The target, a PD-(D/E)XK endonuclease-like domain-containing protein from a Methanomicrobiales archaeon: MQRVKQEFCELPFVITFNGKRVTGKIDRLCERGDGTWMVIDYKSEGVVPEEYALVAETYAVSMGIYVEAARQILPGKTVEGWLYFTETGEFWNAGT

The starting design, a 72-residue minibinder: MVAFNVDELEAFLDSEDDEDVFMFEAYEILRKAIFKAWRKIKKASGEEKKELEKQFSMLKKMLKKLAKKLLS

Backbone model:
Amino acid sequence: MQRVKQEFCELPFVITFNGKRVTGKIDRLCERGDGTWMVIDYKSEGVVPEEYALVAETYAVSMGIYVEAARQILPGKTVEGWLYFTETGEFWNAGT
Amino acid sequence: MVAFNVDELEAFLDSEDDEDVFMFEAYEILRKAIFKAWRKIKKASGEEKKELEKQFSMLKKMLKKLAKKLLS
């Protein structure tokens, strides 16, 4: 179990992304013990293998925006994007 | 933003892109709708399934348009 130093849940944001004003809400933003911050998007409905391509295709854009929002909130910090599939308990790295 | 229907979103995407602040909110709503439609298709048959598949295809096309606008 990984220790979390600091966390925010349901964190609203307003950022500029590619010259566009973007608003949204991050499910969870947590600081790991090594100082890395994780954007975590919770998937409470189990994802089965036949759905993986759809999830990957549609989530990449969303996660990119959530990570960018976190980077603008936390300038100078390392931020990673993660999907958490609650049914299987699996974390998937969605990029940095 | 809370709810929208597919016809309203399609009209918005085809007309103008002046409401940049809503594009990501629409993207998230559409992404969730696509996932729900996919799961409904798995349970459907006959004419209902054909209608759901048509709707699913249209929603995916709209998501691609939104993604392109967001990333450009």

The site on the target combines a helical stretch from Glu51 to Tyr66, strand residues including Phe17 and Lys20 to Thr23, and a loop bearing Glu45. The binder meets it with its second and third helices. All structures and binding effects described here are model predictions, not experimental findings. Residues belong to the binder unless marked as the target's, and each variant is compared with the parent sequence, the best design up to that point.

The first variant has aspartate in place of Glu25, which hydrogen-bonds to target Thr23, and alanine in place of Arg31, which lies against target Thr58 and Tyr59 and bonds to Ser62, near the like charge of Lys43. The call for this pair is that predicted binding is down. Asp25 makes no lasting contact and Ala31 keeps only target Tyr59, so both side chains may be too short.

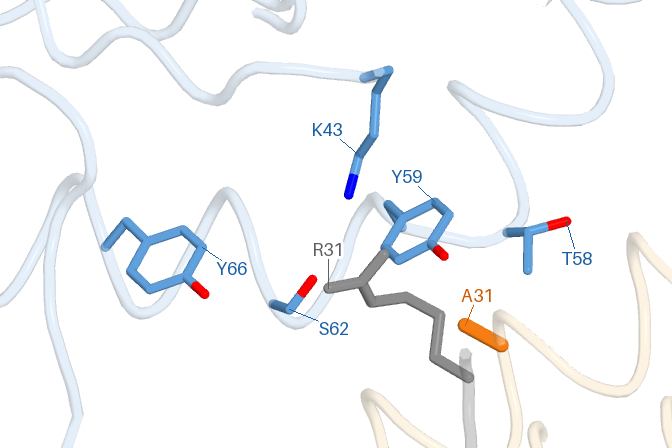
Alanine in place of Arg31, with target Lys43, Thr58, Tyr59, Ser62 and Tyr66; in close-ups the old side chain is gray, the new one orange and the target blue. In every panel, a dashed line is a polar contact in that particular model; a bond that most other predictions lack is treated as absent in the text.

Another variant puts tyrosine in place of Arg31 and asparagine in place of Leu63, which rests on target Thr58. Following these substitutions, the target is predicted to be bound less well than by the parent. Tyr31 lies against target Val55 and Thr58, but Asn63 only grazes Thr58, and Glu28 loses its hydrogen bonds to target Ser62 and Tyr66. Either substitution could be responsible.

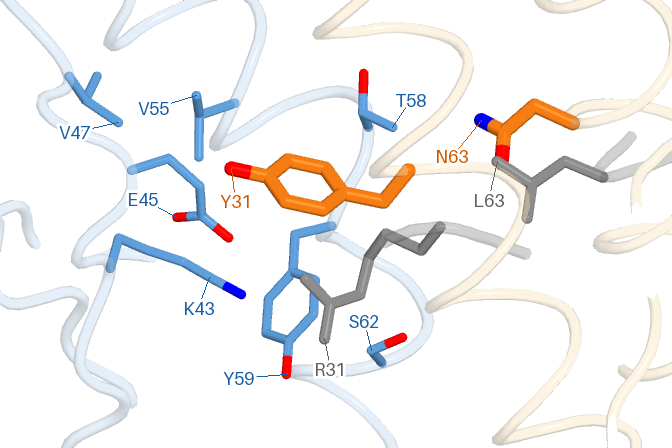
Tyrosine in place of Arg31 and asparagine in place of Leu63, with target residues including Val55, Thr58 and Ser62.

Next come serine in place of Lys42, glutamine in place of Leu63 and asparagine in place of Leu71. The old residues respectively pair with target Glu50, rest on target Thr58, and contact target Phe17 and Asn18. With these, the binder likely ranks above the parent, and all three are carried forward. Ser42 and Asn71 give up contacts, but Gln63 keeps its packing and adds a hydrogen bond to the backbone of target Thr58, a plausible source of the gain. Ile34 also settles against that threonine.

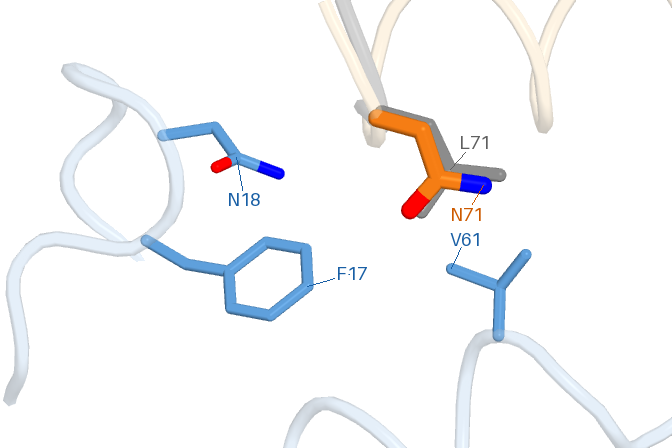
Asparagine in place of Leu71, with target Phe17, Asn18 and Val61.

Phe35 lies against target Glu45, Glu51 and Val55, while Arg39 forms a salt bridge with target Glu51 and bonds to the backbone of Glu45 and Gly46. For isoleucine in place of Phe35 and leucine in place of Arg39, predicted binding is sharply down. No reliable pose emerges. Leucine can supply neither the charge nor the hydrogen bonds this acidic patch seems to favor, though losing the ring may also matter.

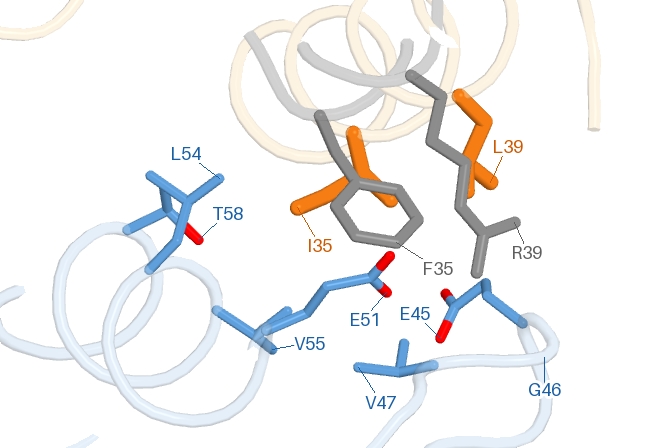
Isoleucine in place of Phe35 and leucine in place of Arg39, with target residues including Glu45, Gly46, Glu51 and Val55.

Glutamine in place of Glu19, which has no lasting contact, comes with valine in place of Asn71, which brushes target Phe17, Asn18 and Val61. The target is expected to be bound about as well as by the parent, which is retained. Val71 rests on target Val61 and bonds to target Asn18 through its backbone, apparently to little effect.

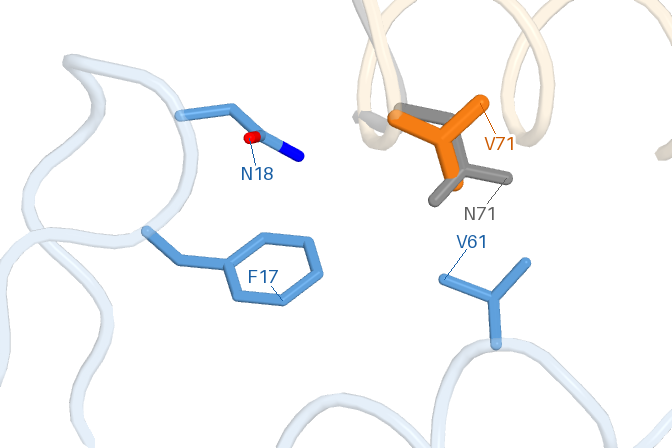
Valine in place of Asn71, with target Phe17, Asn18 and Val61.

Asp18 grazes target Lys20, and Glu25 by now has no regular partner. With asparagine in place of Asp18 and arginine in place of Glu25, the binder likely ranks above the parent, and this variant takes over. Asn18 makes no lasting contact and Arg25 only brushes target Thr23, so contacts do not explain the gain. A less negative binder may suit a site with several glutamates.

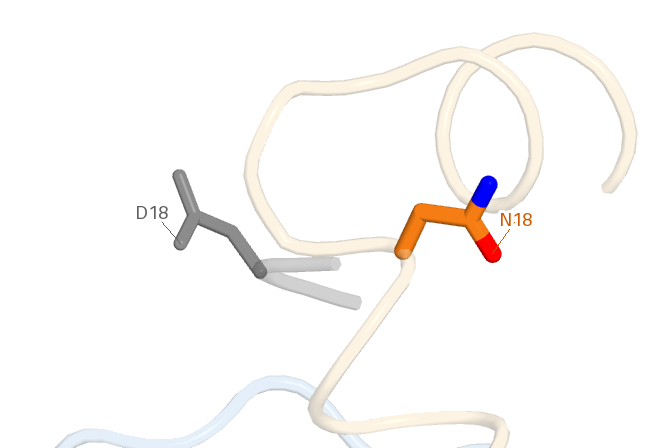
Asparagine in place of Asp18, with the old binder laid onto the new pose and no target residue near enough to draw.

The next variant has arginine in place of Phe4, which lies on target Phe13 and Val14, and threonine in place of Ile34, which lies on target Leu54 and Thr58. Here the prediction is that binding is far down. Neither new residue holds a contact, and Tyr27 loses its hydrogen bonds to the backbone of target Thr58, Ala60 and Val61. Polar groups probably suit these nonpolar contacts poorly.

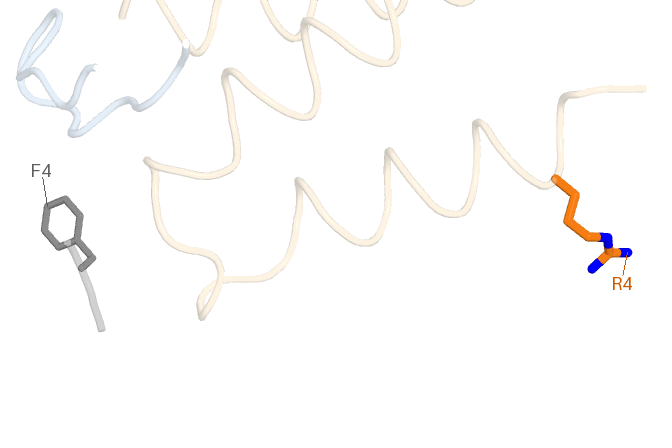
Arginine in place of Phe4, with the old binder laid onto the new pose and no target residue near enough to draw.

Glutamine in place of Glu28, which hydrogen-bonds to target Ser62 and Tyr66, is paired with serine in place of Arg39, the partner of target Glu51. The target is predicted to be bound much less well than by the parent, and the binder cannot be placed with confidence. Serine is too short to stand in for arginine, and glutamine accepts hydrogen bonds less strongly than a carboxylate; either could account for the loss.

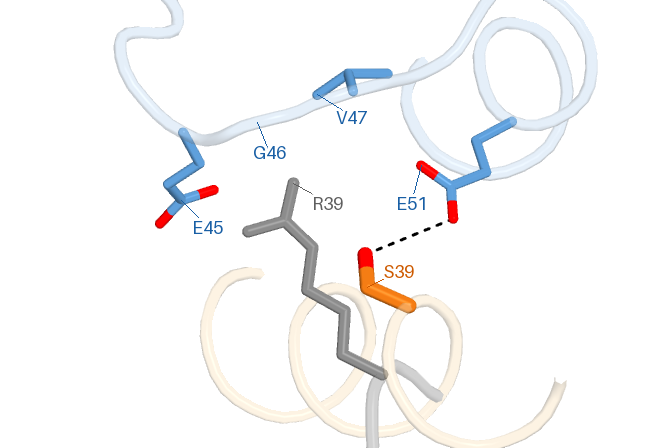
Serine in place of Arg39, with target Glu45, Gly46, Val47 and Glu51.

Phe24 nestles among target Val22, Ser62, Ile65 and Tyr66, and Ala67 just reaches target Val61. With tyrosine in place of Phe24 and glycine in place of Ala67, the binder likely ranks far below the parent. Tyr24 keeps only target Val22 and Ile65, and Glu28 loses its bond to target Ser62. The added hydroxyl may not fit, and glycine may loosen the third helix.

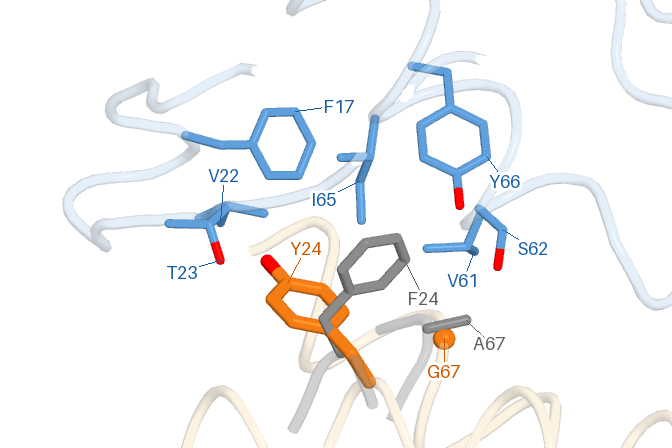
Tyrosine in place of Phe24 and glycine in place of Ala67, with target residues including Val22, Ser62, Ile65 and Tyr66.

A further variant has leucine in place of Phe4, arginine in place of Glu28 and methionine in place of Gln63. The old residues engage target Phe13 and Val14, Ser62 and Tyr66, and Thr58, respectively. Predicted binding is steeply down, with no trustworthy pose. Reversing the charge at position 28 is a reasonable suspect, but the smaller Leu4 and the loss of the Gln63 amide may contribute.

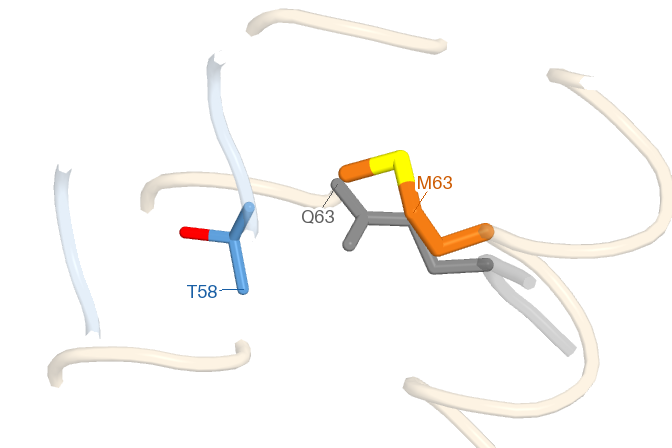
Methionine in place of Gln63 beside target Thr58, with the variant laid onto the earlier design's pose.

Tyr27 lies on target Val61 and Ser62 and bonds to the nearby backbone; Leu70 rests on target Val61 and makes a backbone bond to target Asn18. Following phenylalanine in place of Tyr27 and glutamate in place of Leu70, the target is expected to be bound far less well. The pose is left uncertain. Phenylalanine lacks the hydrogen-bonding hydroxyl, and glutamate would set a charge against a valine, so both are plausible causes.

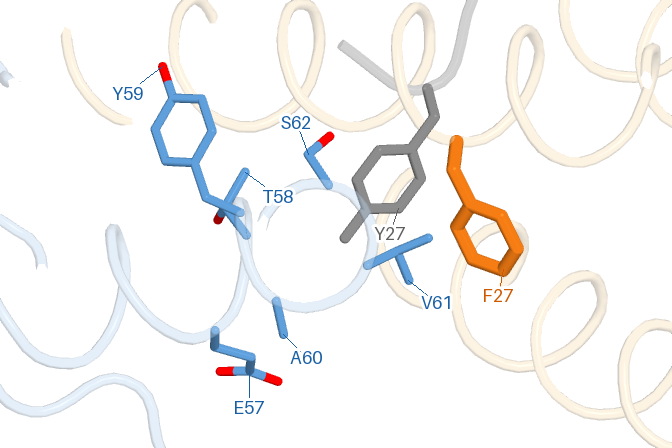
Phenylalanine in place of Tyr27, with target Glu57 through Ser62.

Tyrosine in place of Phe12 comes with threonine in place of Asn71 and tryptophan in place of Ser72. Phe12 grazes target Arg21, Asn71 now makes a backbone bond to target Asn18, and Ser72 brushes target Asn18 and Lys20. This binder likely ranks below the parent. Thr71 adds contact with target Val61, Trp72 finds little to lie on, Tyr12 has no partner, and Tyr27 loses its bond to target Ala60. None clearly explains the decline.

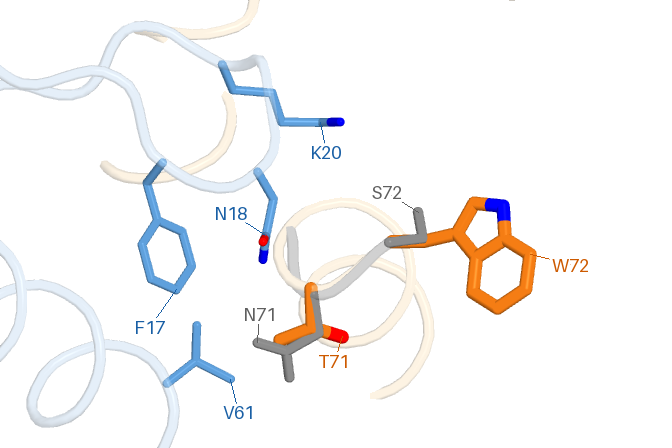
Threonine in place of Asn71 and tryptophan in place of Ser72, with target Phe17, Asn18, Lys20 and Val61.

Val2 has no lasting contact, Phe12 is marginal, and Arg31 now forms a salt bridge with target Glu45. For phenylalanine in place of Val2, glutamate in place of Phe12 and glutamine in place of Arg31, the computed call is that binding is far down. Gln31 keeps the packing on target Thr58 and Tyr59 and bonds to Ser62, but the salt bridge and the bonds from Tyr27 to the target backbone disappear. Glu12, which makes no steady target contact, might also disturb the binder's own fold.

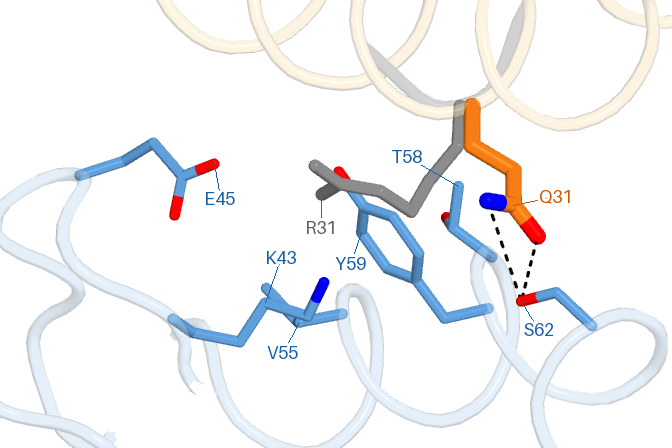
Glutamine in place of Arg31, with target residues including Glu45, Thr58, Tyr59 and Ser62.

Another variant has threonine in place of Asp17, glutamine in place of Ile34 and tryptophan in place of Lys69. Asp17 brushes target Arg21, Ile34 covers target Leu54 and Thr58, and the Lys69 backbone bonds to target Lys20. The target is predicted to be bound much more weakly than by the parent. Trp69 gains packing on target Lys20, but the pose shifts, Gln34 loses contact, and Tyr27 again lets go of the target backbone. Position 34 is a likely contributor.

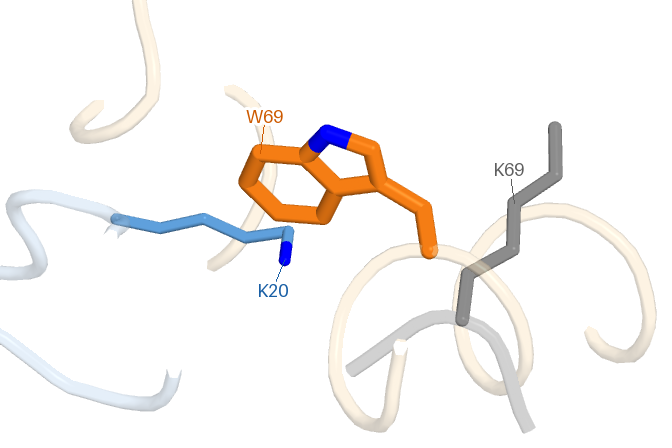
Tryptophan in place of Lys69, with target Lys20.

With valine in place of Leu9, which has no regular target contact, and asparagine in place of the peripheral Asp17, the binder likely ranks alongside the parent, which stays. Neither new residue engages the target. The links from Tyr27, Glu28 and Arg31 to target Ala60, Tyr66 and Glu45, respectively, lapse, suggesting that these particular ones are dispensable.

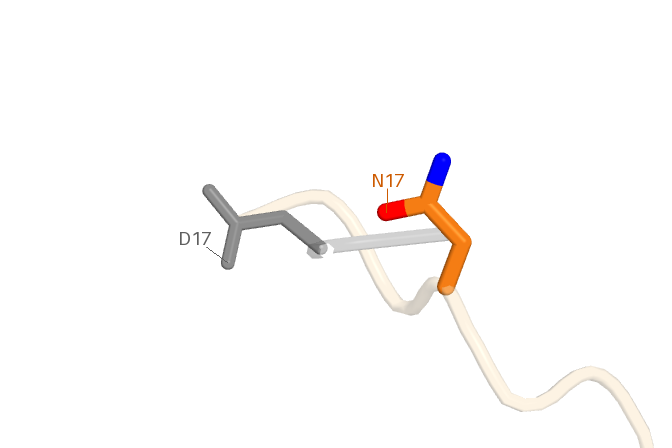
Asparagine in place of Asp17, with the old binder laid onto the new pose and no target residue near enough to draw.

Valine in place of Ile34 and glutamine in place of Leu70 alter the residues covering target Leu54, Thr58 and Val61. Predicted binding is sharply down, and no dependable pose is found. One side chain is shorter and the other polar, so nonpolar contact probably suffers on both helices.

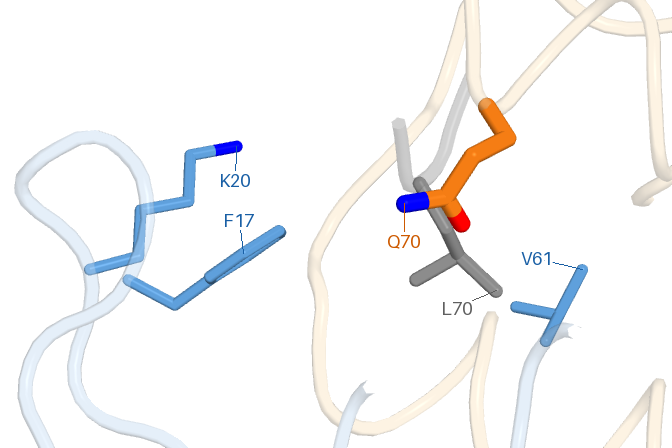
Glutamine in place of Leu70, with target Phe17, Lys20 and Val61.

Glutamine in place of Ile34, over target Leu54 and Thr58, returns with valine in place of Asn71, beside target Asn18. The target is expected to be bound far less well than by the parent. Gln34 only skims target Thr58, and Tyr27 loses its bonds to the target backbone. Val71 makes the same contacts as in the earlier neutral variant, which points to Gln34 as the cause. Isoleucine may brace the helix so that Tyr27 stays seated.

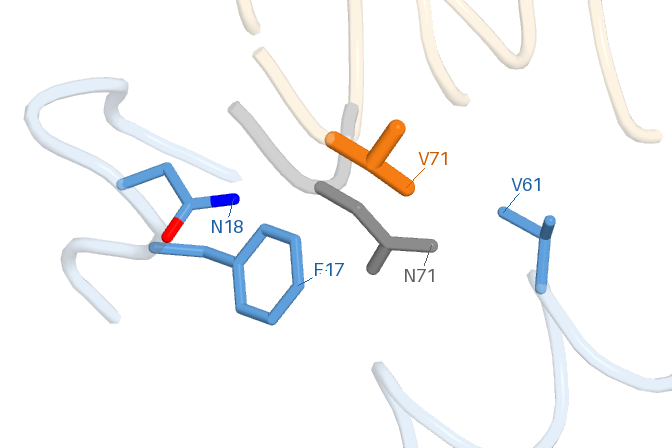
Valine in place of Asn71, with target Phe17, Asn18 and Val61.

Asp20 lies against target Lys20, while Arg31 covers target Thr58 and Tyr59 between the charges of Glu45 and Lys43. With glycine in place of Asp20 and tyrosine in place of Arg31, the binder likely ranks above the parent, and both are kept. Tyr31 spreads over target Val55, Thr58 and Tyr59, Tyr27 packs more broadly, and Val21 forms a backbone-to-backbone bond with target Arg21. Glycine may allow a closer approach while tyrosine removes a repulsion. Since Tyr31 also appears in a losing variant, any benefit seems to depend on context.

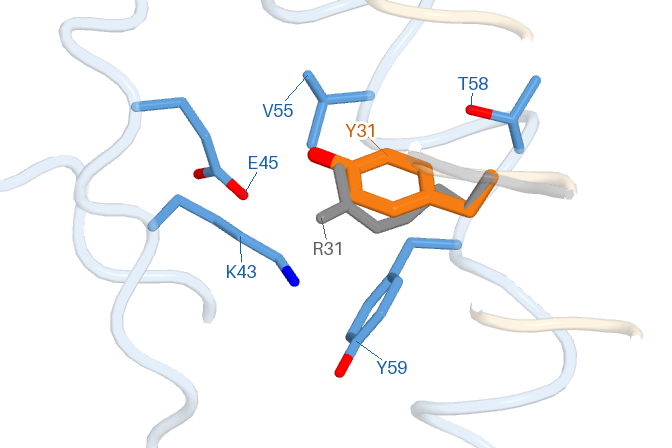
Tyrosine in place of Arg31, with target Lys43, Glu45, Val55, Thr58 and Tyr59.

This variant is the best overall, with a confidently modelled interface and predicted binding far better than at the start. It carries Asn18, Gly20, Arg25, Tyr31, Ser42, Gln63 and Asn71.

Its sequence: MVAFNVDELEAFLDSEDNEGVFMFRAYEILYKAIFKAWRKISKASGEEKKELEKQFSMLKKMQKKLAKKLNS

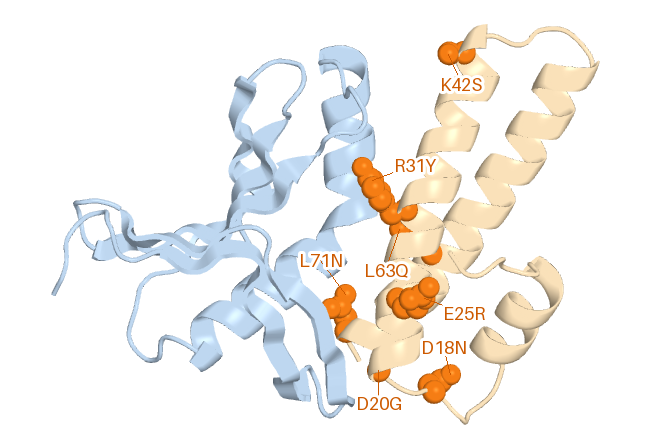
The final complex, with the target pale blue, the binder pale orange and side chains that differ from the start as orange spheres.

For this target, the predictions favor an interface carried by the binder's second helix: phenylalanine at 24 among target Val22, Ile65 and Tyr66, tyrosine at 27 bonding to the target backbone, glutamate at 28 facing target Ser62, and isoleucine at 34 on target Thr58. Phe35 and Trp38 cover the region around target Leu54 and Val55, and Arg39 meets target Glu51. Tyrosine at 31 does well together with glycine at 20. On the third helix, the favored residues are glutamine at 63, bonding to target Thr58, and leucine at 70, against target Val61.

The predictions argue against polar or smaller residues at 34 and 4, polar residues at 70, removing the charge at 28 or 39, and exchanging tyrosine and phenylalanine at 24 or 27. The case is strongest for position 34; the rest comes from substitutions whose effects cannot be separated from those of their partners. Extra contacts at the binder's C-terminal end bring no evident predicted gain, and large losses repeatedly coincide with Tyr27 leaving the target backbone.